Researcher: The target is peroxiredoxin: MDLAGRRFGLMLSTDPAHPNLQTAIGLSSAALTRGADVYLYLIDDGVAAVEDPRVQGLAERGAKLFVCAYGCQKRRLPLSERATNCGLVVLTDVINGTERFLALN

The starting nanobody, numbered sequentially, is: EVQLVESGGGLVQAGGSLRLSCAASGFTIDHLQMYWYRQAPGKQRVVVASIFPDGLTVYSNSVKGRFTISRDNAKNTVYLQMNSLKPEDTAVYYCARDLAGSLPLNLHWGQGTQVTVSS

A model of the two together, with the target as the first chain:
């Protein structure tokens, strides 16, 4: 695997109708196929994508899925039981701990 | 040494109430977002509630309207008031905080307290 043991991070801040969702899914899937450890962090409007079957499919393939609890609170969305609900401290750990980090705003 | 110690669990009949406590030591909760998680037998730990430093709260659908998370910064303690308990609420309940660190990331949580709801 070209990326075995490498950590790849993505942040998604746009709503599920924005093209960024498909981009995040595609990049995460490609990285997982190449053996990378994938960290996907949903923030702002992106928190609404947490229950999307394609996003959950990435988590089932081993991607680490994080959701900003503050983003959920502000949008009156419930906390998802199928993701790690956390705050911005975790986002900084994802940024600092991955070899490549991409923000999809 | 950072510790979170949960207490207040026990056996309760369906429809009943319990109040869980989470005492923090080795750090202050004043500026931290705090969480309650639970783990039912054979299941993964899942979030049930969170409270922000300013007192705003957010809940999972499974507990919204029945559980209330609160904080008392002077006592360095977080609470979970659980009302209208159901057998599905049977789980070990954990208090948690975000912990800055390196990947792979883990939340910091305590030993947990058992809640058993009988029908």

Modeller: All structures and binding effects here are computed, not measured.

Researcher: What do the binder replacements T57I in CDR2 and G101L in CDR3 do?

Modeller: Predicted affinity decreases. T57 only grazes target Q73, while the G101 backbone hydrogen-bonds to target D93. Leucine may disfavor a loop shape that glycine allows, but the variant has no reliable placement to confirm this.

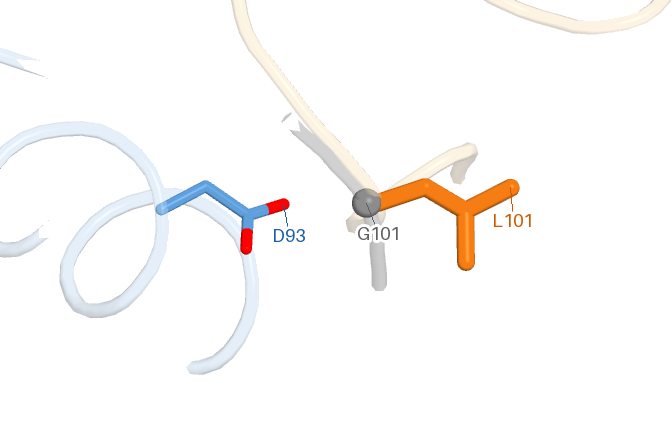
G101L beside target D93, with the old side chain gray, the new one orange and the target blue. Only one of the repeated predictions is pictured each time, with dashes for its possible hydrogen bonds; the text counts only contacts that most of the models share.

Researcher: And L56Y in CDR2 with L103F in CDR3?

Modeller: That is a far poorer predicted binder, with no dependable bound structure. Originally, L56 rests on target Q73, and L103 nestles among target R7, Y39, D93, V94 and G97. An aromatic ring may be too bulky for that niche.

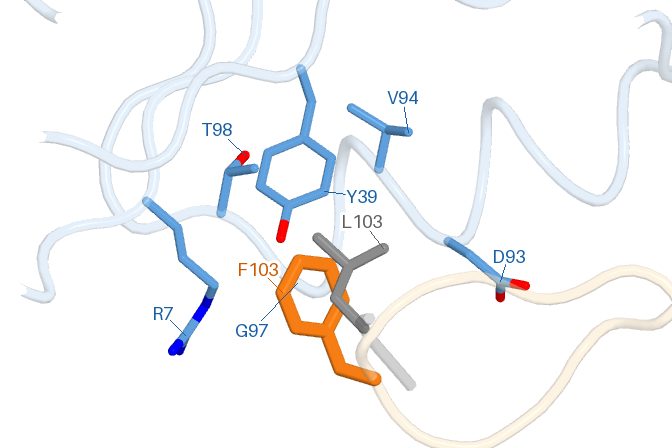
L103F among target R7, Y39, D93, V94 and G97.

Researcher: What about A100L and L103I, both in CDR3?

Modeller: They are expected to hurt greatly, and the new contacts are uncertain. A100 only brushes target V89 and D93. Isoleucine branches nearer the backbone than leucine, so shape may matter at 103, though either replacement could be responsible.

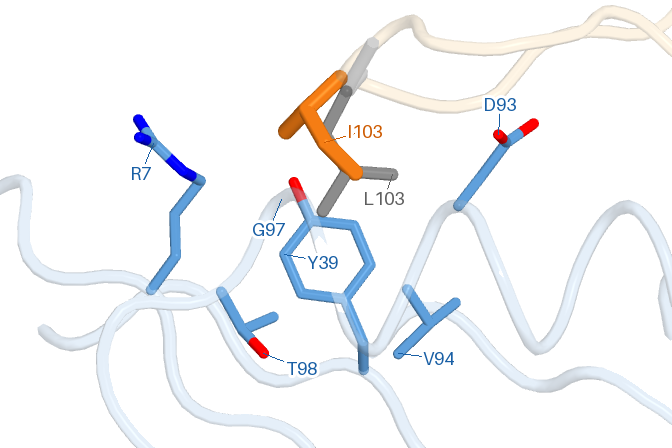
L103I among target R7, Y39, D93, V94 and G97.

Researcher: How does Q33L in CDR1 fare with D98E in CDR3?

Modeller: Predicted affinity increases, making this the current lead. Position 33 stays in light contact with the target. E98 keeps aspartate's hydrogen bond to the target G87 backbone and adds packing against target G87 and V89, plausibly through its extra methylene. Binder N106 gains contact with target D93, while binder L105 loses target V90.

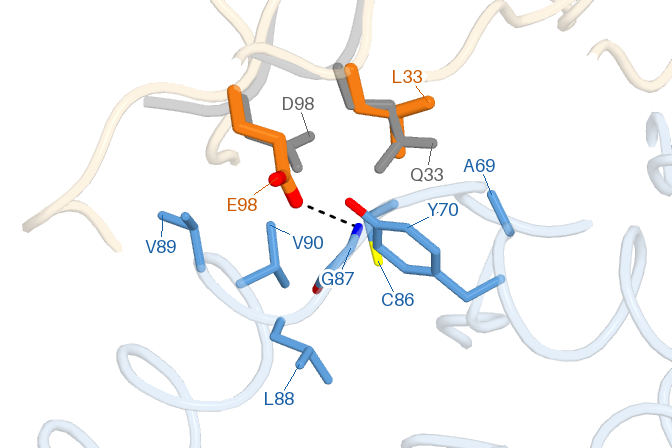
D98E and Q33L near target A69, C86, G87 and V89.

Researcher: What of V58L in CDR2, with P104D and L107F in CDR3?

Modeller: They are predicted to boost binding greatly, and all join the current lead. L58 retains valine's contacts with target C72, Q73 and L79 and also reaches A69. D104 trades proline's packing against target Y39 for a salt bridge to target R7. F107 lies against target T84, where leucine had no consistent contact. Any of these could contribute, as could a new hydrogen bond from binder E98 to the target V90 backbone.

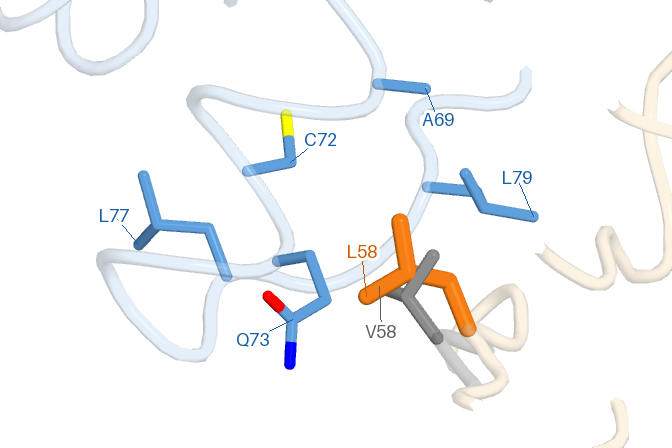
V58L beside target A69, C72, Q73 and L79.

Researcher: And L33I with Y35L in CDR1?

Modeller: Predicted affinity decreases sharply. In the current lead, L33 meets target Y70, and Y35 covers target N85 and C86. The replacements may fit that surface poorly, but their placement is unresolved.

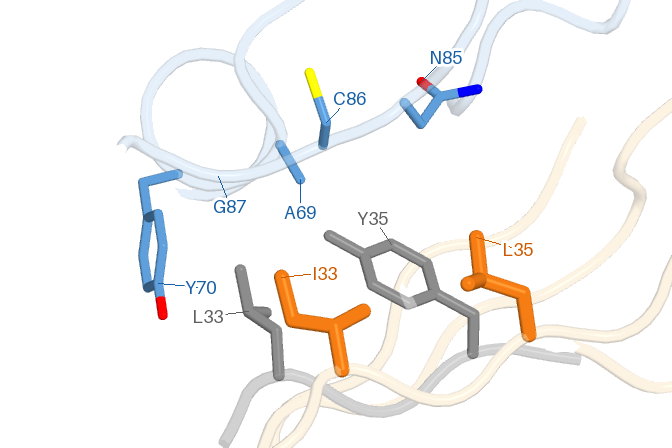
L33I and Y35L near target Y70, N85 and C86.

Researcher: What happens with Y59K in CDR2, plus E98W and S102Y in CDR3?

Modeller: This is expected to be a much weaker binder. K59 preserves the backbone bond to target L79, and position 102 still skims target D93. W98 touches target V90 and bonds to D93, but gives up glutamate's hydrogen bonds to the G87 and V90 backbone, the likeliest cost.

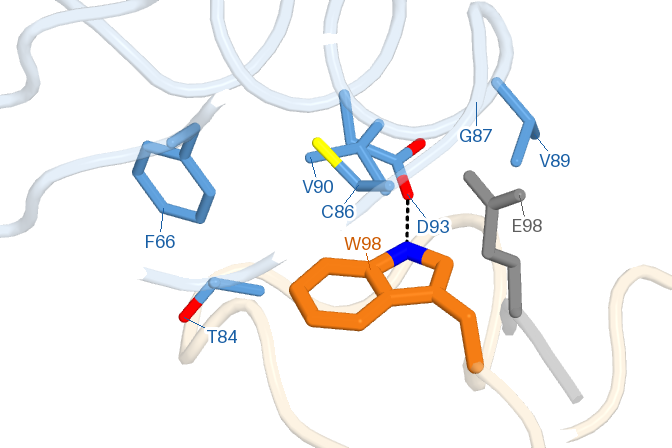
E98W near target G87, V89, V90 and D93.

Researcher: How about Y35M, F52W and S102A, one in each CDR?

Modeller: They are predicted to diminish binding greatly. M35 loses most of tyrosine's contact with target N85 and C86, while W52 keeps target A69 and Y70 but loses Q73. Position 102 remains peripheral. Binder Y37 and E98 each lose a bond to the target backbone, suggesting wider disruption.

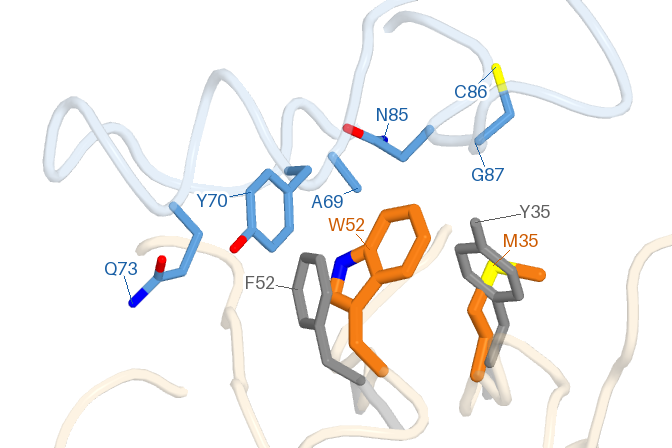
F52W and Y35M near target A69, Y70, Q73, N85 and C86.

Researcher: And the trial pairing L56G with E98D?

Modeller: It gives a poorer predicted binder. Glycine nearly abandons target Q73. The shorter aspartate still bonds to target G87, but loses glutamate's packing and its bond to target V90, suggesting that charge alone is insufficient.

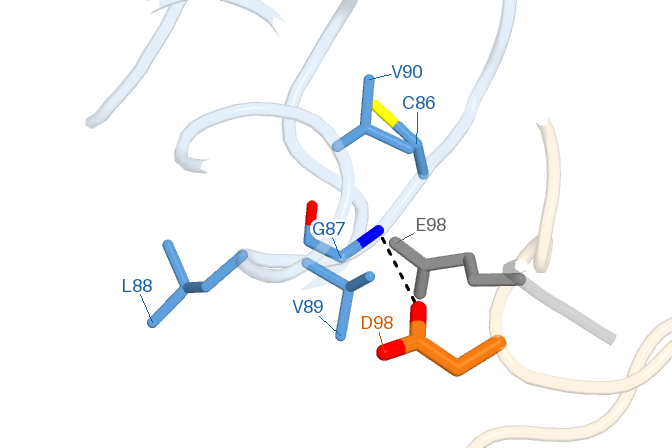
E98D beside target C86, G87, V89 and V90.

Researcher: What if L56G comes with I29V in CDR1?

Modeller: That is expected to help, and both enter the current lead. Position 29 has no lasting target contact before or after, and G56 only grazes target Q73, so their own contacts don't explain it. The loops may settle differently: binder Y35 gains a bond to the target N85 backbone, while binder P53 and L103 gain packing against target Y70 and D93, respectively.

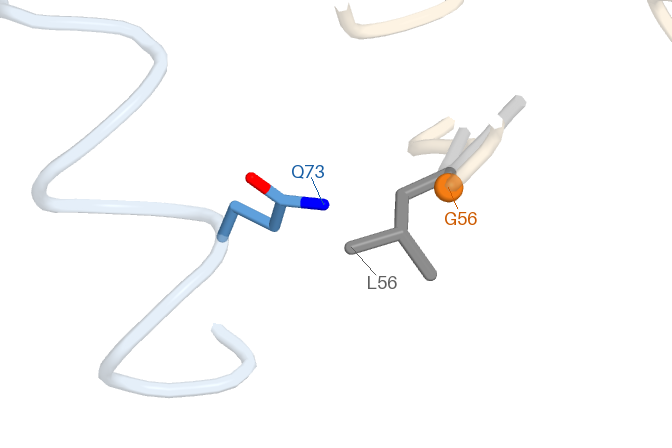
L56G beside target Q73.

Researcher: What do L58Y, S102L and D104M do together?

Modeller: Predicted affinity decreases steeply. Y58 hydrogen-bonds to target Q73 but loses leucine's contact with C72. In the current lead, the S102 backbone bonds to target D93 and D104 now bonds to target Y39. Both bonds vanish with the hydrophobic replacements, so several losses may add up.

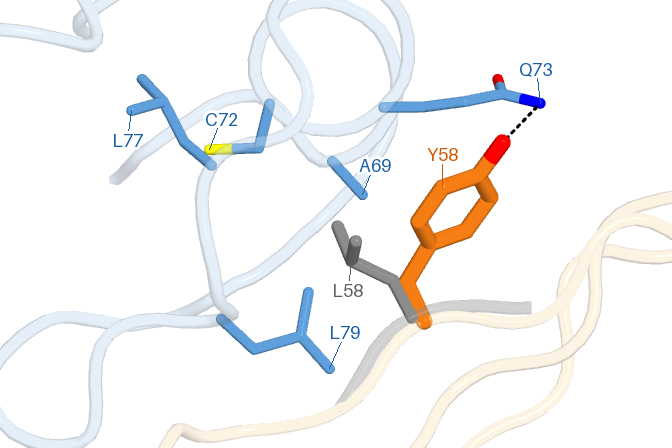
L58Y among target C72, Q73 and L79.

Researcher: And Y35N with Y59L?

Modeller: Predicted affinity is essentially unchanged, so the current lead stays. N35 loses tyrosine's bonds to the target N85 and C86 backbone, while L59 keeps the backbone bond to target L79. New packing may compensate, with binder L33 against target A69 and C86, and binder S50 against target L79.

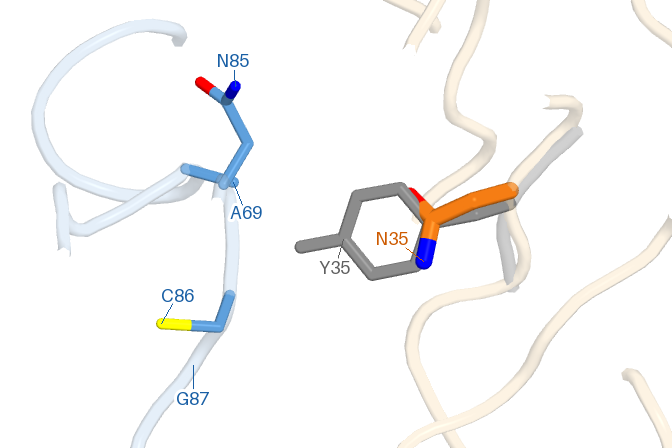
Y35N near target N85, C86 and G87.

Researcher: How does Y35I fare with E98Y?

Modeller: It is a far poorer predicted binder and cannot be placed reliably. Y35 and E98 bond to the target backbone at N85, C86, G87, V89 and V90. Isoleucine's side chain cannot hydrogen-bond, and tyrosine probably cannot mimic glutamate's carboxylate.

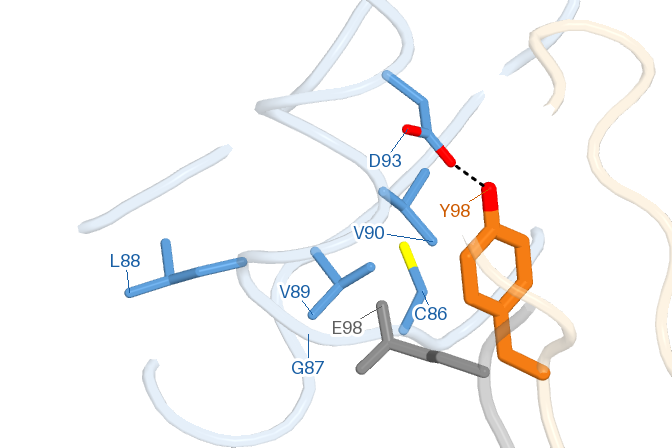
E98Y near target G87, V89 and V90.

Researcher: What about L58Y with Y59L?

Modeller: The pair is expected to hurt greatly. L59 keeps its backbone bond to target L79, while Y58 bonds to the target Q73 backbone and again loses C72. Since Y59L is tolerated alongside Y35N, the bulky tyrosine is the likelier cause.

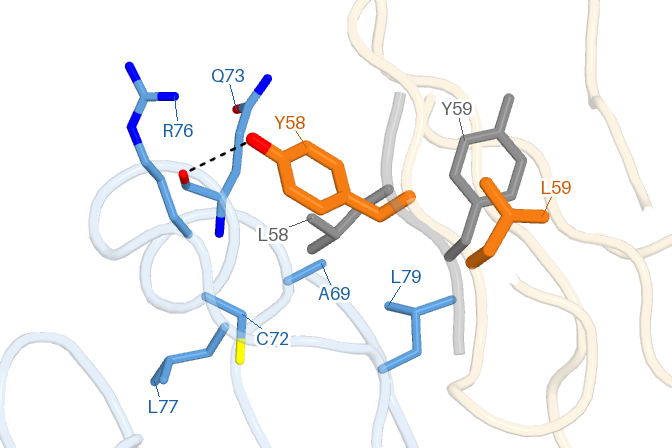
L58Y and Y59L beside target C72, Q73 and L79.

Researcher: And E98D with A100P?

Modeller: That is expected to be a weaker binder. Proline sits more closely against target V89 than alanine does. However, D98 loses the bonds to the target V89 and V90 backbone, keeping only the one to G87, which again suggests that reach matters.

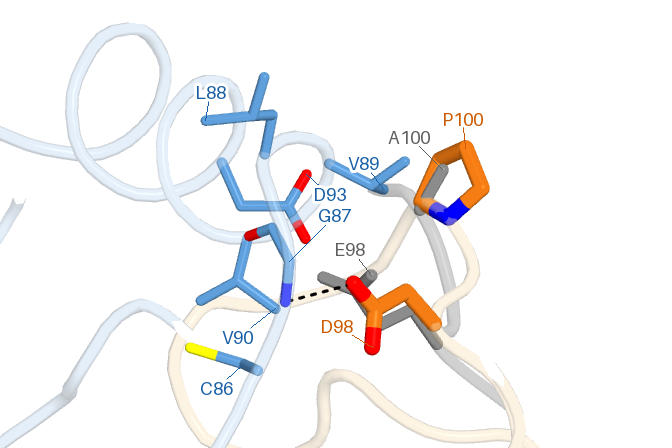
E98D and A100P near target G87, V89 and V90.

Researcher: What comes of F52L with D104Q?

Modeller: Predicted affinity decreases. L52 holds target Y70 and Q73 but loses the ring's contact with A69, and Q104 loses aspartate's bond to target Y39. Either loss could matter.

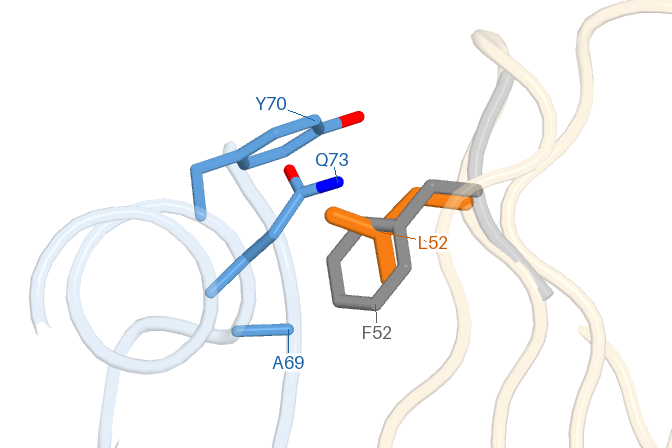
F52L beside target A69, Y70 and Q73.

Researcher: And E98R with S102T?

Modeller: They are predicted to diminish binding sharply. T102 preserves the backbone bond to target D93, but R98 retains only packing against target V90. Arginine's side chain donates hydrogen bonds, so it probably cannot replace glutamate as an acceptor for backbone amides.

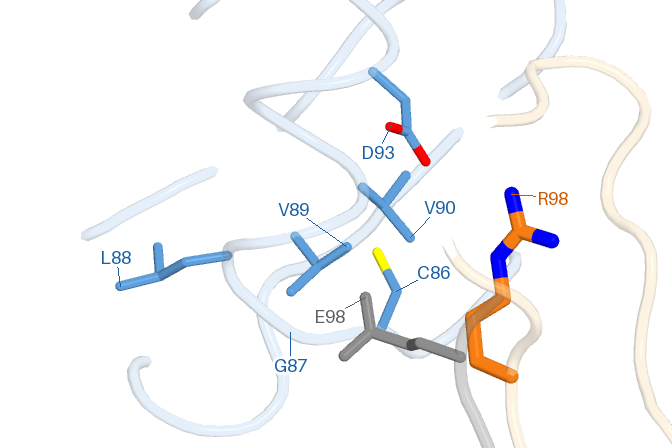
E98R near target G87, V89, V90 and D93.

Researcher: Which design comes out best overall?

Modeller: The one carrying I29V, Q33L, L56G, V58L, D98E, P104D and L107F, a far better predicted binder than the start: EVQLVESGGGLVQAGGSLRLSCAASGFTVDHLLMYWYRQAPGKQRVVVASIFPDGGTLYSNSVKGRFTISRDNAKNTVYLQMNSLKPEDTAVYYCARELAGSLDLNFHWGQGTQVTVSS

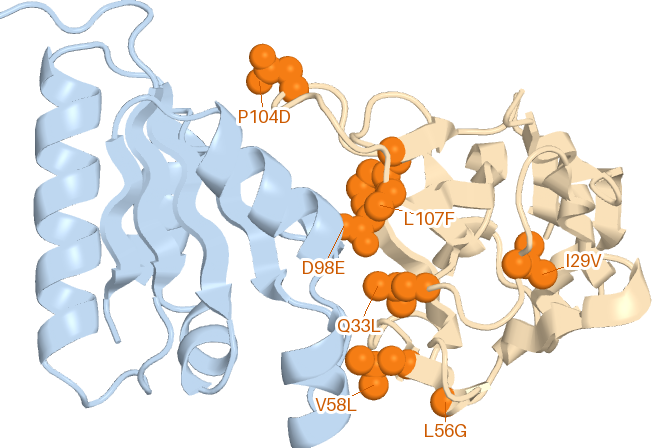
The final complex, with the target pale blue, the binder pale orange and side chains that differ from the start as orange spheres.

Researcher: What does this target want from a binder?

Modeller: The predictions favor glutamate at binder position 98, long enough to reach the target backbone at G87, V89 and V90, around the start of a helix. They favor fitted hydrophobic side chains on the binder: F52 against target A69, Y70 and Q73, L58 against target C72 and L79, L103 by target Y39 and V94, and F107 against target T84. Polar support comes from binder D104 near target R7 and Y39, the CDR3 backbone at target D93, and framework S60 and S62 at target E81.

Because replacements come in groups, individual effects are inferred. Still, the predictions argue against shorter, aromatic or positive side chains at binder position 98, tyrosine at 58, and exchanging F52, L103 or D104. At 35, they favor tyrosine or asparagine, which can hydrogen-bond, over leucine, isoleucine or methionine.